Side-chain choices for a minibinder against a Salmonella quinone oxidoreductase

How can a pair of helices grip a surface that mixes exposed loop backbone, charged groups and hydrophobic side chains? Each polar group that gets buried needs a partner to replace water, and each nonpolar patch needs a matching shape. The site in question lies on the FMN-dependent NADH:quinone oxidoreductase of Salmonella enterica.

Target sequence: MKILHIDSSPMLCNSSSRKLSLALTKAICQRFPNASVTYRDLGRTPPPHLREETFLVLGGKLMSTDAQTQSEVEGIRNAIAELSLCDILVIGAPMINHSVSSGLKTWIDQVCQAGLTFRFTSTGATGLLADRPAFIVSTRGGIYSDTRHRELDHQESYLRSTLNLMGITNVHILPTEGVDKTEPGRSLAEKNSLAQIPCMLAHAFNR

Starting binder: MAERLYRIVQALRPIIQELRWALRETPGDGGLNREVEAANDAARQLLITVTQLYQQAAIEEERERRQ

Structure prediction before any mutation:
């Protein structure tokens, strides 16, 4: 059992998404004791922005490259390989400006590649990855579960759409709202989300 | 060629999904679990390889159409 655990919070300290994604990955490892974890920290080490030359090389439209472009292409192929090899995906995803962090968006731009993770067809797009459980540890300062604010939550719909594009449809969201509250409000929000993990895993792994 | 490789990619996806379910049903340290894990690893590597071959074939066929 291979787990790909991705964190994307730009906050290296006091991050609710990092705390909760670690707890989720640990709970998965307790269920599957032989599991291995590959970890990516997109907040500490964000991927480079996708450049024209790198994009053209990936699509087969440019054959010779400099060392920077070769390094970027290799990094993208490695990111796609990590994603393709994993049995379980865990993403720590703080909400930033109603969506994902810039580091997470850059990773998404790298792994969503025509001919590698999806294909265009006459009727839309088809994924090239085998389906797997994907867990999104979503954190947000405000309350978006309220019907008045639900339409401002572009993070969940974007992440589902992007994963679905690649063939990953078994998506489970662990939401934590109100993480900008003063203590004890933040700790209580985190505690309530931690308490949901056993039920979430039972639902995801029991057929 | 590209279309045949694409069909192989699509056939492998549900096989890998079933192997993942089999891993969930076997004891974690049993000999059968290790054999299913090895089969899953092999199937994943095959999917990666065939997907890369598909991309190469699709690129080459597009270049031939443009000549």
């Amino acid at each position: 059992m291979k787990i790909l655990h991705i964190d994307s919070s730009p906050m290296l300290c006091n991050s609710s998404s990092r705390k909760l994604s670690l707890a989720l990955t640990k709970a998965i490892c307790q269920r599957f004791p032989n599991a291995s974890v590959t970890y990516r920290d997109l907040g500490r080490t964000p991927p480079p922005h996708l450049r024209e030359e790198t994009f053209l090389v990936l699509g087969g439209k440019l054959m010779s490259t400099d060392a920077q472009t070769q390094s970027e292409v290799e990094g993208i192929r490695n990111a796609i390989a990590e994603l393709s090899l994993c049995d379980i995906l865990v993403i720590g995803a703080p909400m930033i400006n109603h969506s994902v962090s810039s580091g997470l968006k850059t990773w998404i731009d790298q792994v969503c590649q025509a001919g590698l993770t999806f294909r265009f067809t006459s009727t839309g797009a088809t994924g090239l990855l085998a389906d797997r459980p994907a867990f999104i540890v979503s954190t947000r300062g405000g309350i978006y579960s309220d019907t008045r604010h639900r339409e401002l939550d572009h993070q969940e719909s974007y992440l589902r759409s992007t994963l679905n594009l690649m063939g990953i449809t078994n998506v489970h969201i662990l939401p934590t709202e109100g993480v900008d509250k003063t203590e004890p409000g933040r700790s209580l929000a985190e505690k309530n989300s931690l308490a949901q993990i056993p039920c979430m895993l039972a639902h995801a792994f029991n057929r | 060629m590209a279309e045949r490789l694409y069909r192989i990619v699509q056939a492998l996806r549900p096989i890998i999904q079933e192997l993942r379910w089999a891993l969930r049903e076997t004891p974690g340290d049993g000999g059968l679990n290790r054999e299913v894990e090895a089969a899953n690893d092999a199937a994943r590597q095959l999917l990666i390889t065939v997907t890369q071959l598909y991309q190469q074939a699709a690129i080459e066929e597009e270049r031939e159409r443009r000549q």

Every structure and every effect on binding described here comes from computation, with no experimental measurement behind it. Each mutant is built on and compared with the template, the best design so far, which at first is the starting binder. Mutations always refer to the binder.

The first mutant combines R20V, D29L and Q55Y, and predicted affinity falls sharply. In the template, R20 on helix 1 forms a salt bridge with target D87 and hydrogen-bonds to nearby backbone, while Q55 on helix 2 bonds to the backbone of target L58. Loop residue D29 hardly reaches the target. Valine cannot replace arginine's polar contacts, but the mutant has no reliable docked structure and no single mutation can be blamed.

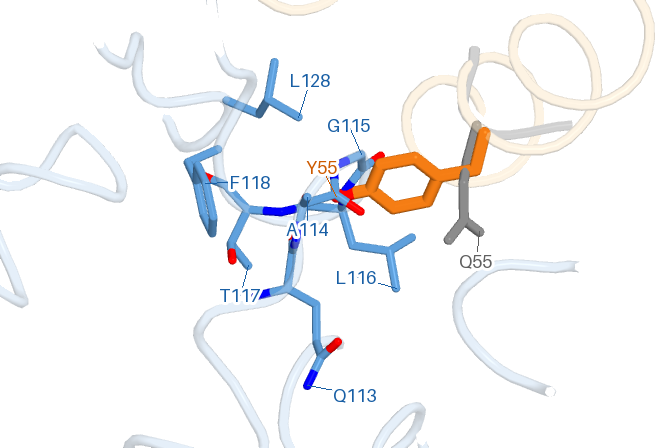
Q55Y is overlaid on the template's pose near target G115 and L116, with the old side chain gray, the new one orange and target residues blue. Dashes in these pictures mark polar contacts in a single prediction; the text follows the consensus of the predictions, so the two can differ.

L23V leaves predicted affinity about the same. On helix 1, leucine rests against target M1, which the shorter valine only grazes, and binder E18 loses its salt bridge to target R207. Neither contact seems decisive, and the template stays.

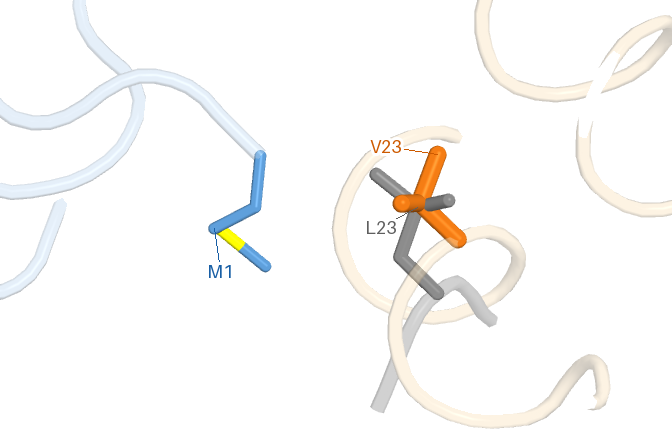
L23V is shown beside target M1.

Together, E18T, T51E and I59Y are strongly disfavored by the calculation. In the template, E18 pairs with target R207, T51 lies against target L116 and L128, and I59 covers target G59 and G60. Burying a carboxylate between leucines is a plausible cost, though it is not tested alone and the new contacts are uncertain.

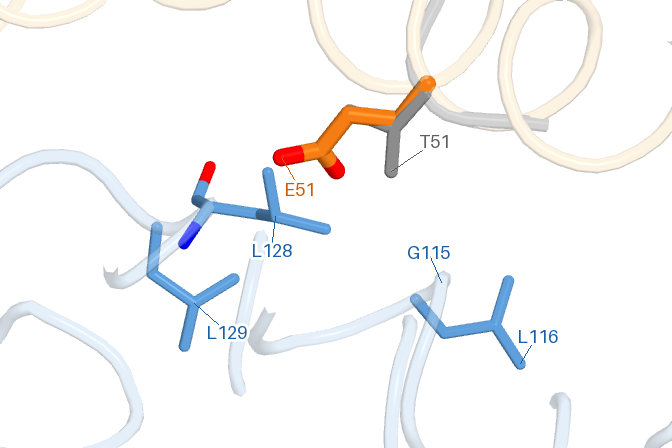
T51E is superimposed on the template's pose near target L116 and L128.

I59L ranks lower than the template. The isoleucine, late in helix 2, sits over target G59 and G60. Leucine is equally large but branches differently, so shape may matter here, although no dependable model of the complex confirms this.

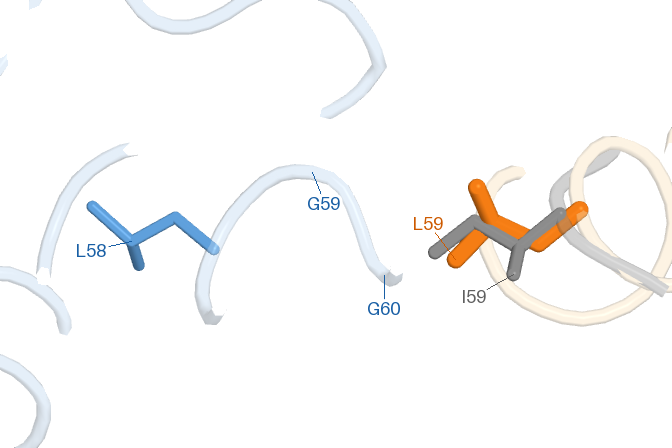
I59L appears with target L58, G59 and G60.

Q10E brings a large predicted loss. This helix 1 glutamine hydrogen-bonds to the backbone of target G127. The mutant cannot be placed reliably, but glutamate lacks the amide's donor group and may set a negative charge against a carbonyl oxygen.

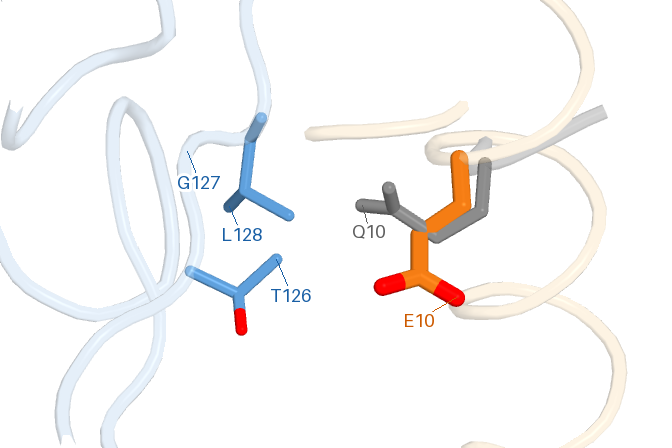
Q10E is laid onto the template's pose beside target T126, G127 and L128.

With N40K, predicted affinity falls steeply. The asparagine on helix 2 hydrogen-bonds to target D87. Lysine might seem a natural partner for aspartate, yet no convincing binding mode emerges. Perhaps the short amide offers a geometry that the long amine cannot.

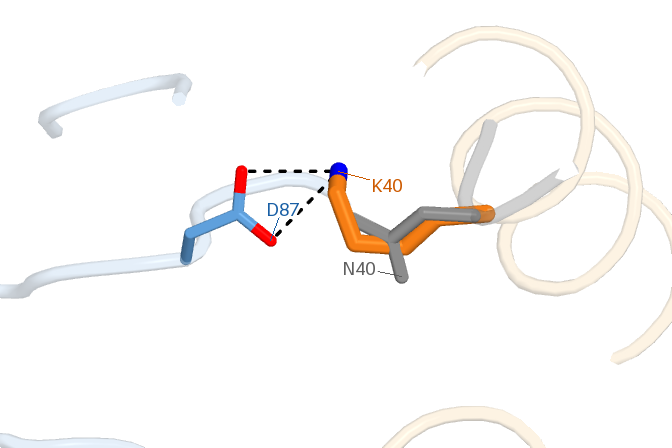
N40K is drawn with target D87.

The predicted effect of V9Y, T51M and R63G is strongly negative. Binder V9 and T51 both touch target L128, one from each helix, and R63 bonds to the backbone of target G60. Crowding around that leucine or losing the bond could be responsible, but the mutant's placement is unresolved.

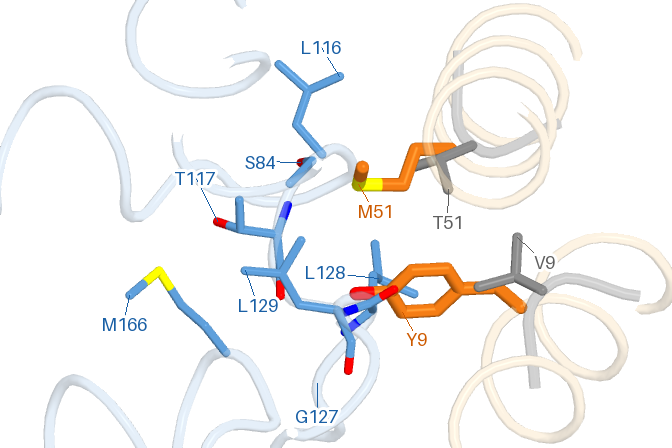
T51M and V9Y are overlaid on the template's pose around target L116, L128 and L129.

Q55W ranks far lower. Glutamine fits against target G115 and L116 while bonding to the backbone of target L58. Tryptophan, like the earlier mutant containing tyrosine here, yields no trustworthy complex, suggesting that this spot suits a slender polar side chain better than a ring.

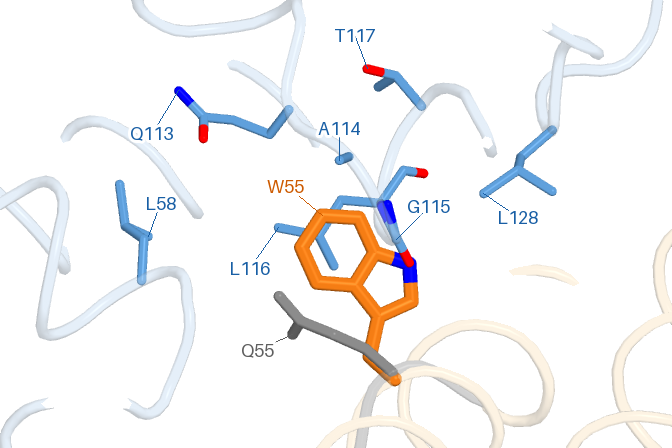
Q55W is set on the template's pose among target L58, G115 and L116.

Combining Q10T, R13Q and I48T gives a large predicted loss. Binder Q10 and R13 hold the backbone of the target loop around G127, and I48 contacts target S84 and L85. The shorter replacements may fail to reach these partners, though their positions and separate effects are unknown.

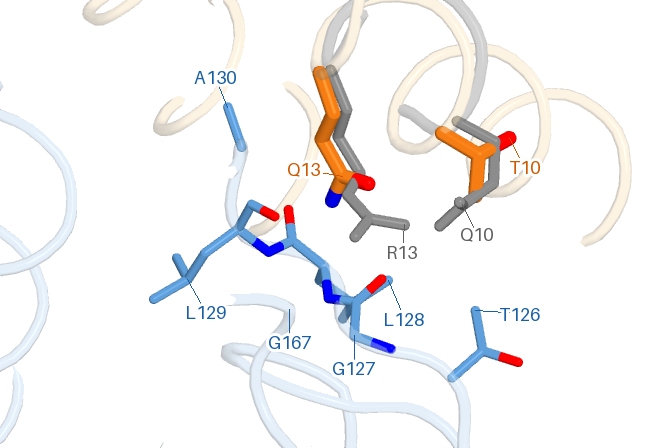
R13Q and Q10T are placed on the template's pose along target G127, L128 and L129.

With R44K, predicted affinity rises sharply, and this mutant becomes the template. Like arginine, the lysine on helix 2 touches target L85, bonds to its backbone and forms a salt bridge with target D87. It also approaches the like charge of target K2. Elsewhere, binder P27 gains contact with target F32, and binder L23 leaves target M1. These shifts do not readily explain so large a gain.

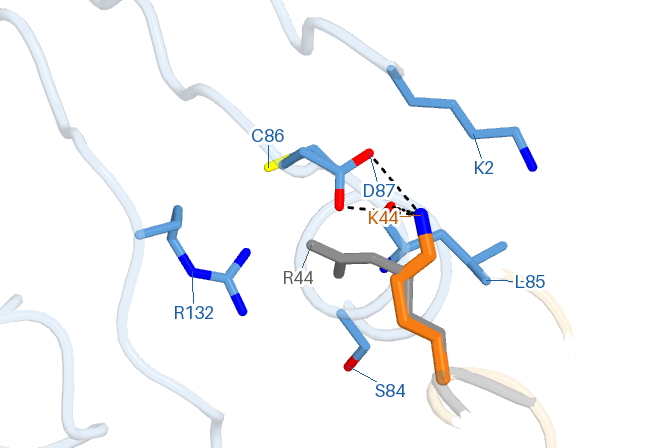
R44K is shown with target K2, L85 and D87.

R13L is heavily disfavored by the calculation. The arginine on helix 1 runs along target L128, L129 and A130 and hydrogen-bonds to the backbone of target G127 and L129. A leucine side chain cannot make those bonds, which probably explains why no clear docking remains.

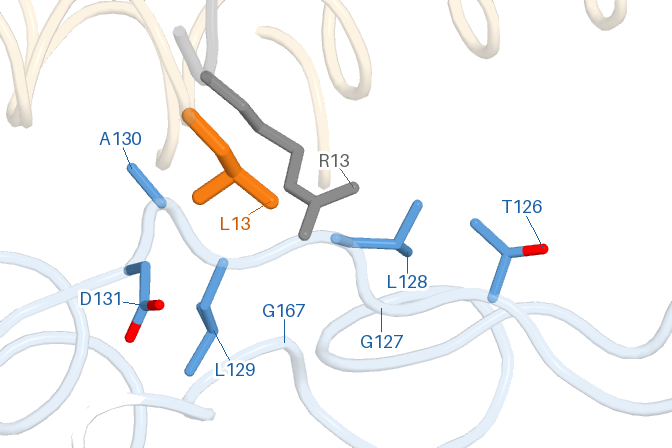
R13L is superimposed on the template's pose beside target G127 through A130.

For I16R, the predicted effect is large and negative. One helical turn beyond binder R13, isoleucine meets the small, nonpolar target A130. Arginine's placement is uncertain, but a long, charged side chain probably fits poorly there.

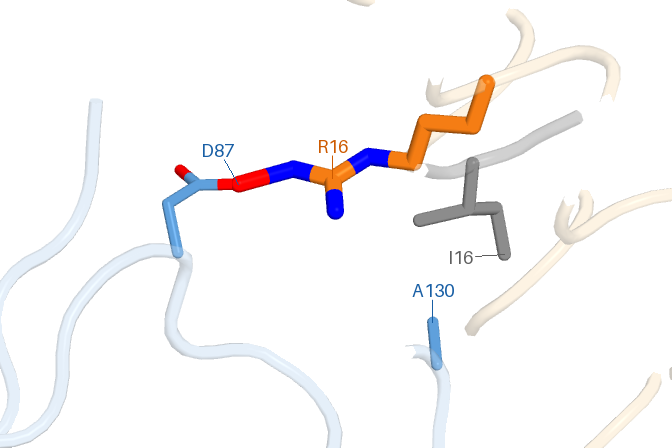
I16R appears near target D87 and A130.

The mutant carrying R24K, N40H and T51S ranks much lower. In the template, R24 lies across target F32, P133 and F205, N40 bonds to target D87, and T51 touches target L116. No reliable structure separates the effects, although the result agrees with the earlier sensitivity of binder N40.

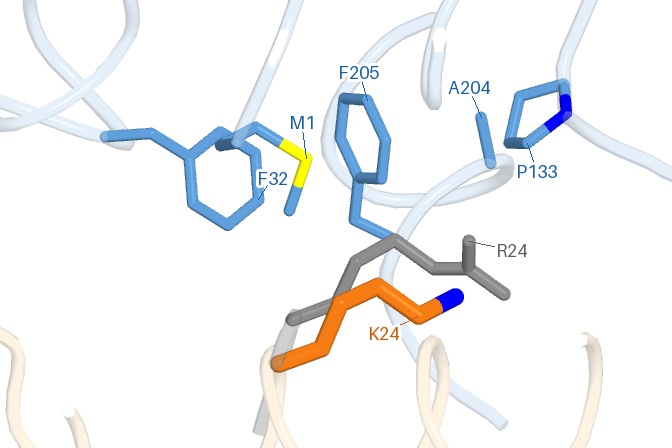
R24K is drawn with target F32, P133 and F205.

R24F produces a predicted gain and joins R44K in the template. At the end of helix 1, phenylalanine keeps arginine's contacts with target F32, P133 and F205 and adds target M1 and I88. The ring probably fills this hydrophobic patch without the cost of burying a charge. The gain comes despite a lost salt bridge between binder D41 and target K2.

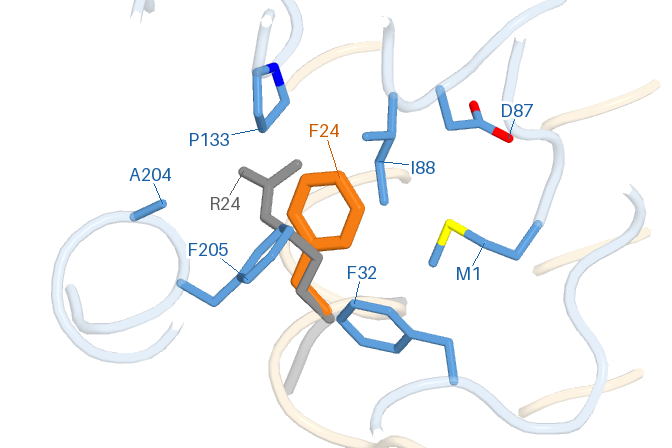
R24F is shown among target M1, F32, I88, P133 and F205.

Predicted affinity falls a long way with E25Y, D29L and Q45L. The original residues only brush target R207, N34 and L85, respectively, and their replacements make no lasting contact. Binder Q17 also loses its hold on target D131, and binder R20 its bond to the backbone of target A130. Peripheral changes may therefore disturb the central interface indirectly.

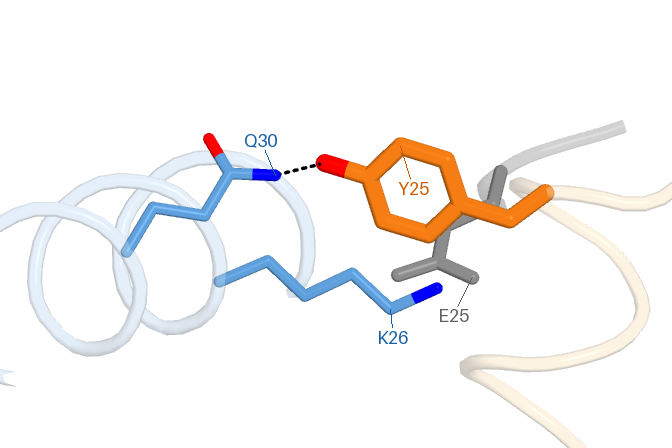
E25Y is drawn with target K26 and Q30, with the template laid onto the mutant's pose.

I16V, P27V and I48L are together favored by the calculation and are kept. V16 still touches target A130, and loop residue V27 still touches target F32. On helix 2, L48 retains target L85 and trades target S84 for A81. Binder L23 regains target M1, while binder Q17 and R20 lose bonds to the backbone of target D131 and A130, respectively. Better nonpolar fit may outweigh those losses, but no one mutation can be credited.

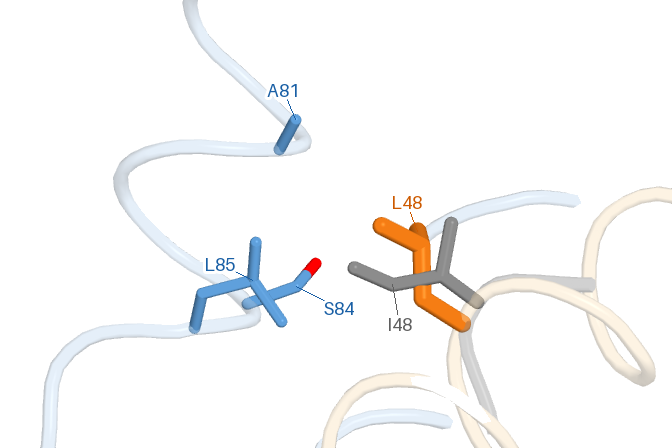
I48L appears beside target A81, S84 and L85.

The best design overall carries I16V, R24F, P27V, R44K and I48L. It ranks far higher than the start in predicted affinity, and its interface is modelled with confidence.

Final binder: MAERLYRIVQALRPIVQELRWALFETVGDGGLNREVEAANDAAKQLLLTVTQLYQQAAIEEERERRQ

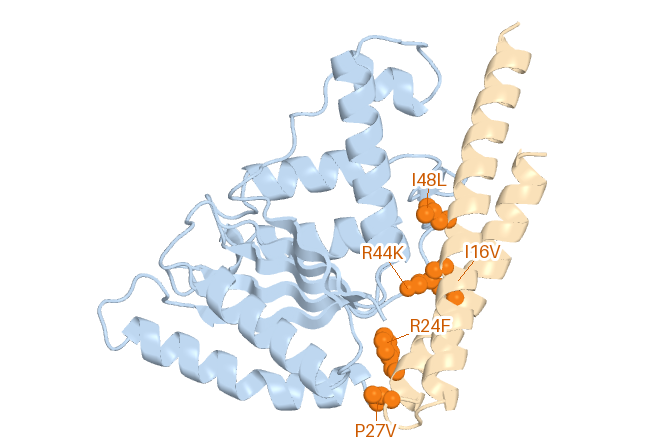
The final complex shows the target in pale blue and the binder in pale orange, with side chains that differ from the start as orange spheres.

The predictions favor a binder that meets this target's exposed backbone with hydrogen-bond donors: Q10 and R13 at the target's G127 loop, and Q55 at target L58. Around target D87, the preferred binder arrangement is R20, a short amide at 40, and lysine rather than arginine at 44. The hydrophobic patch around target F32 and F205 favors phenylalanine at binder position 24. Aliphatic side chains at 16, 27 and 48, with isoleucine at 59, complete the modelled fit.

The calculations argue against an acid at binder position 10, leucine at 13, long cationic side chains at 16 or 40, and bulky rings at 55. Keeping R20, T51 and the polar edge of the interface also looks prudent, though that evidence comes only from combined mutations.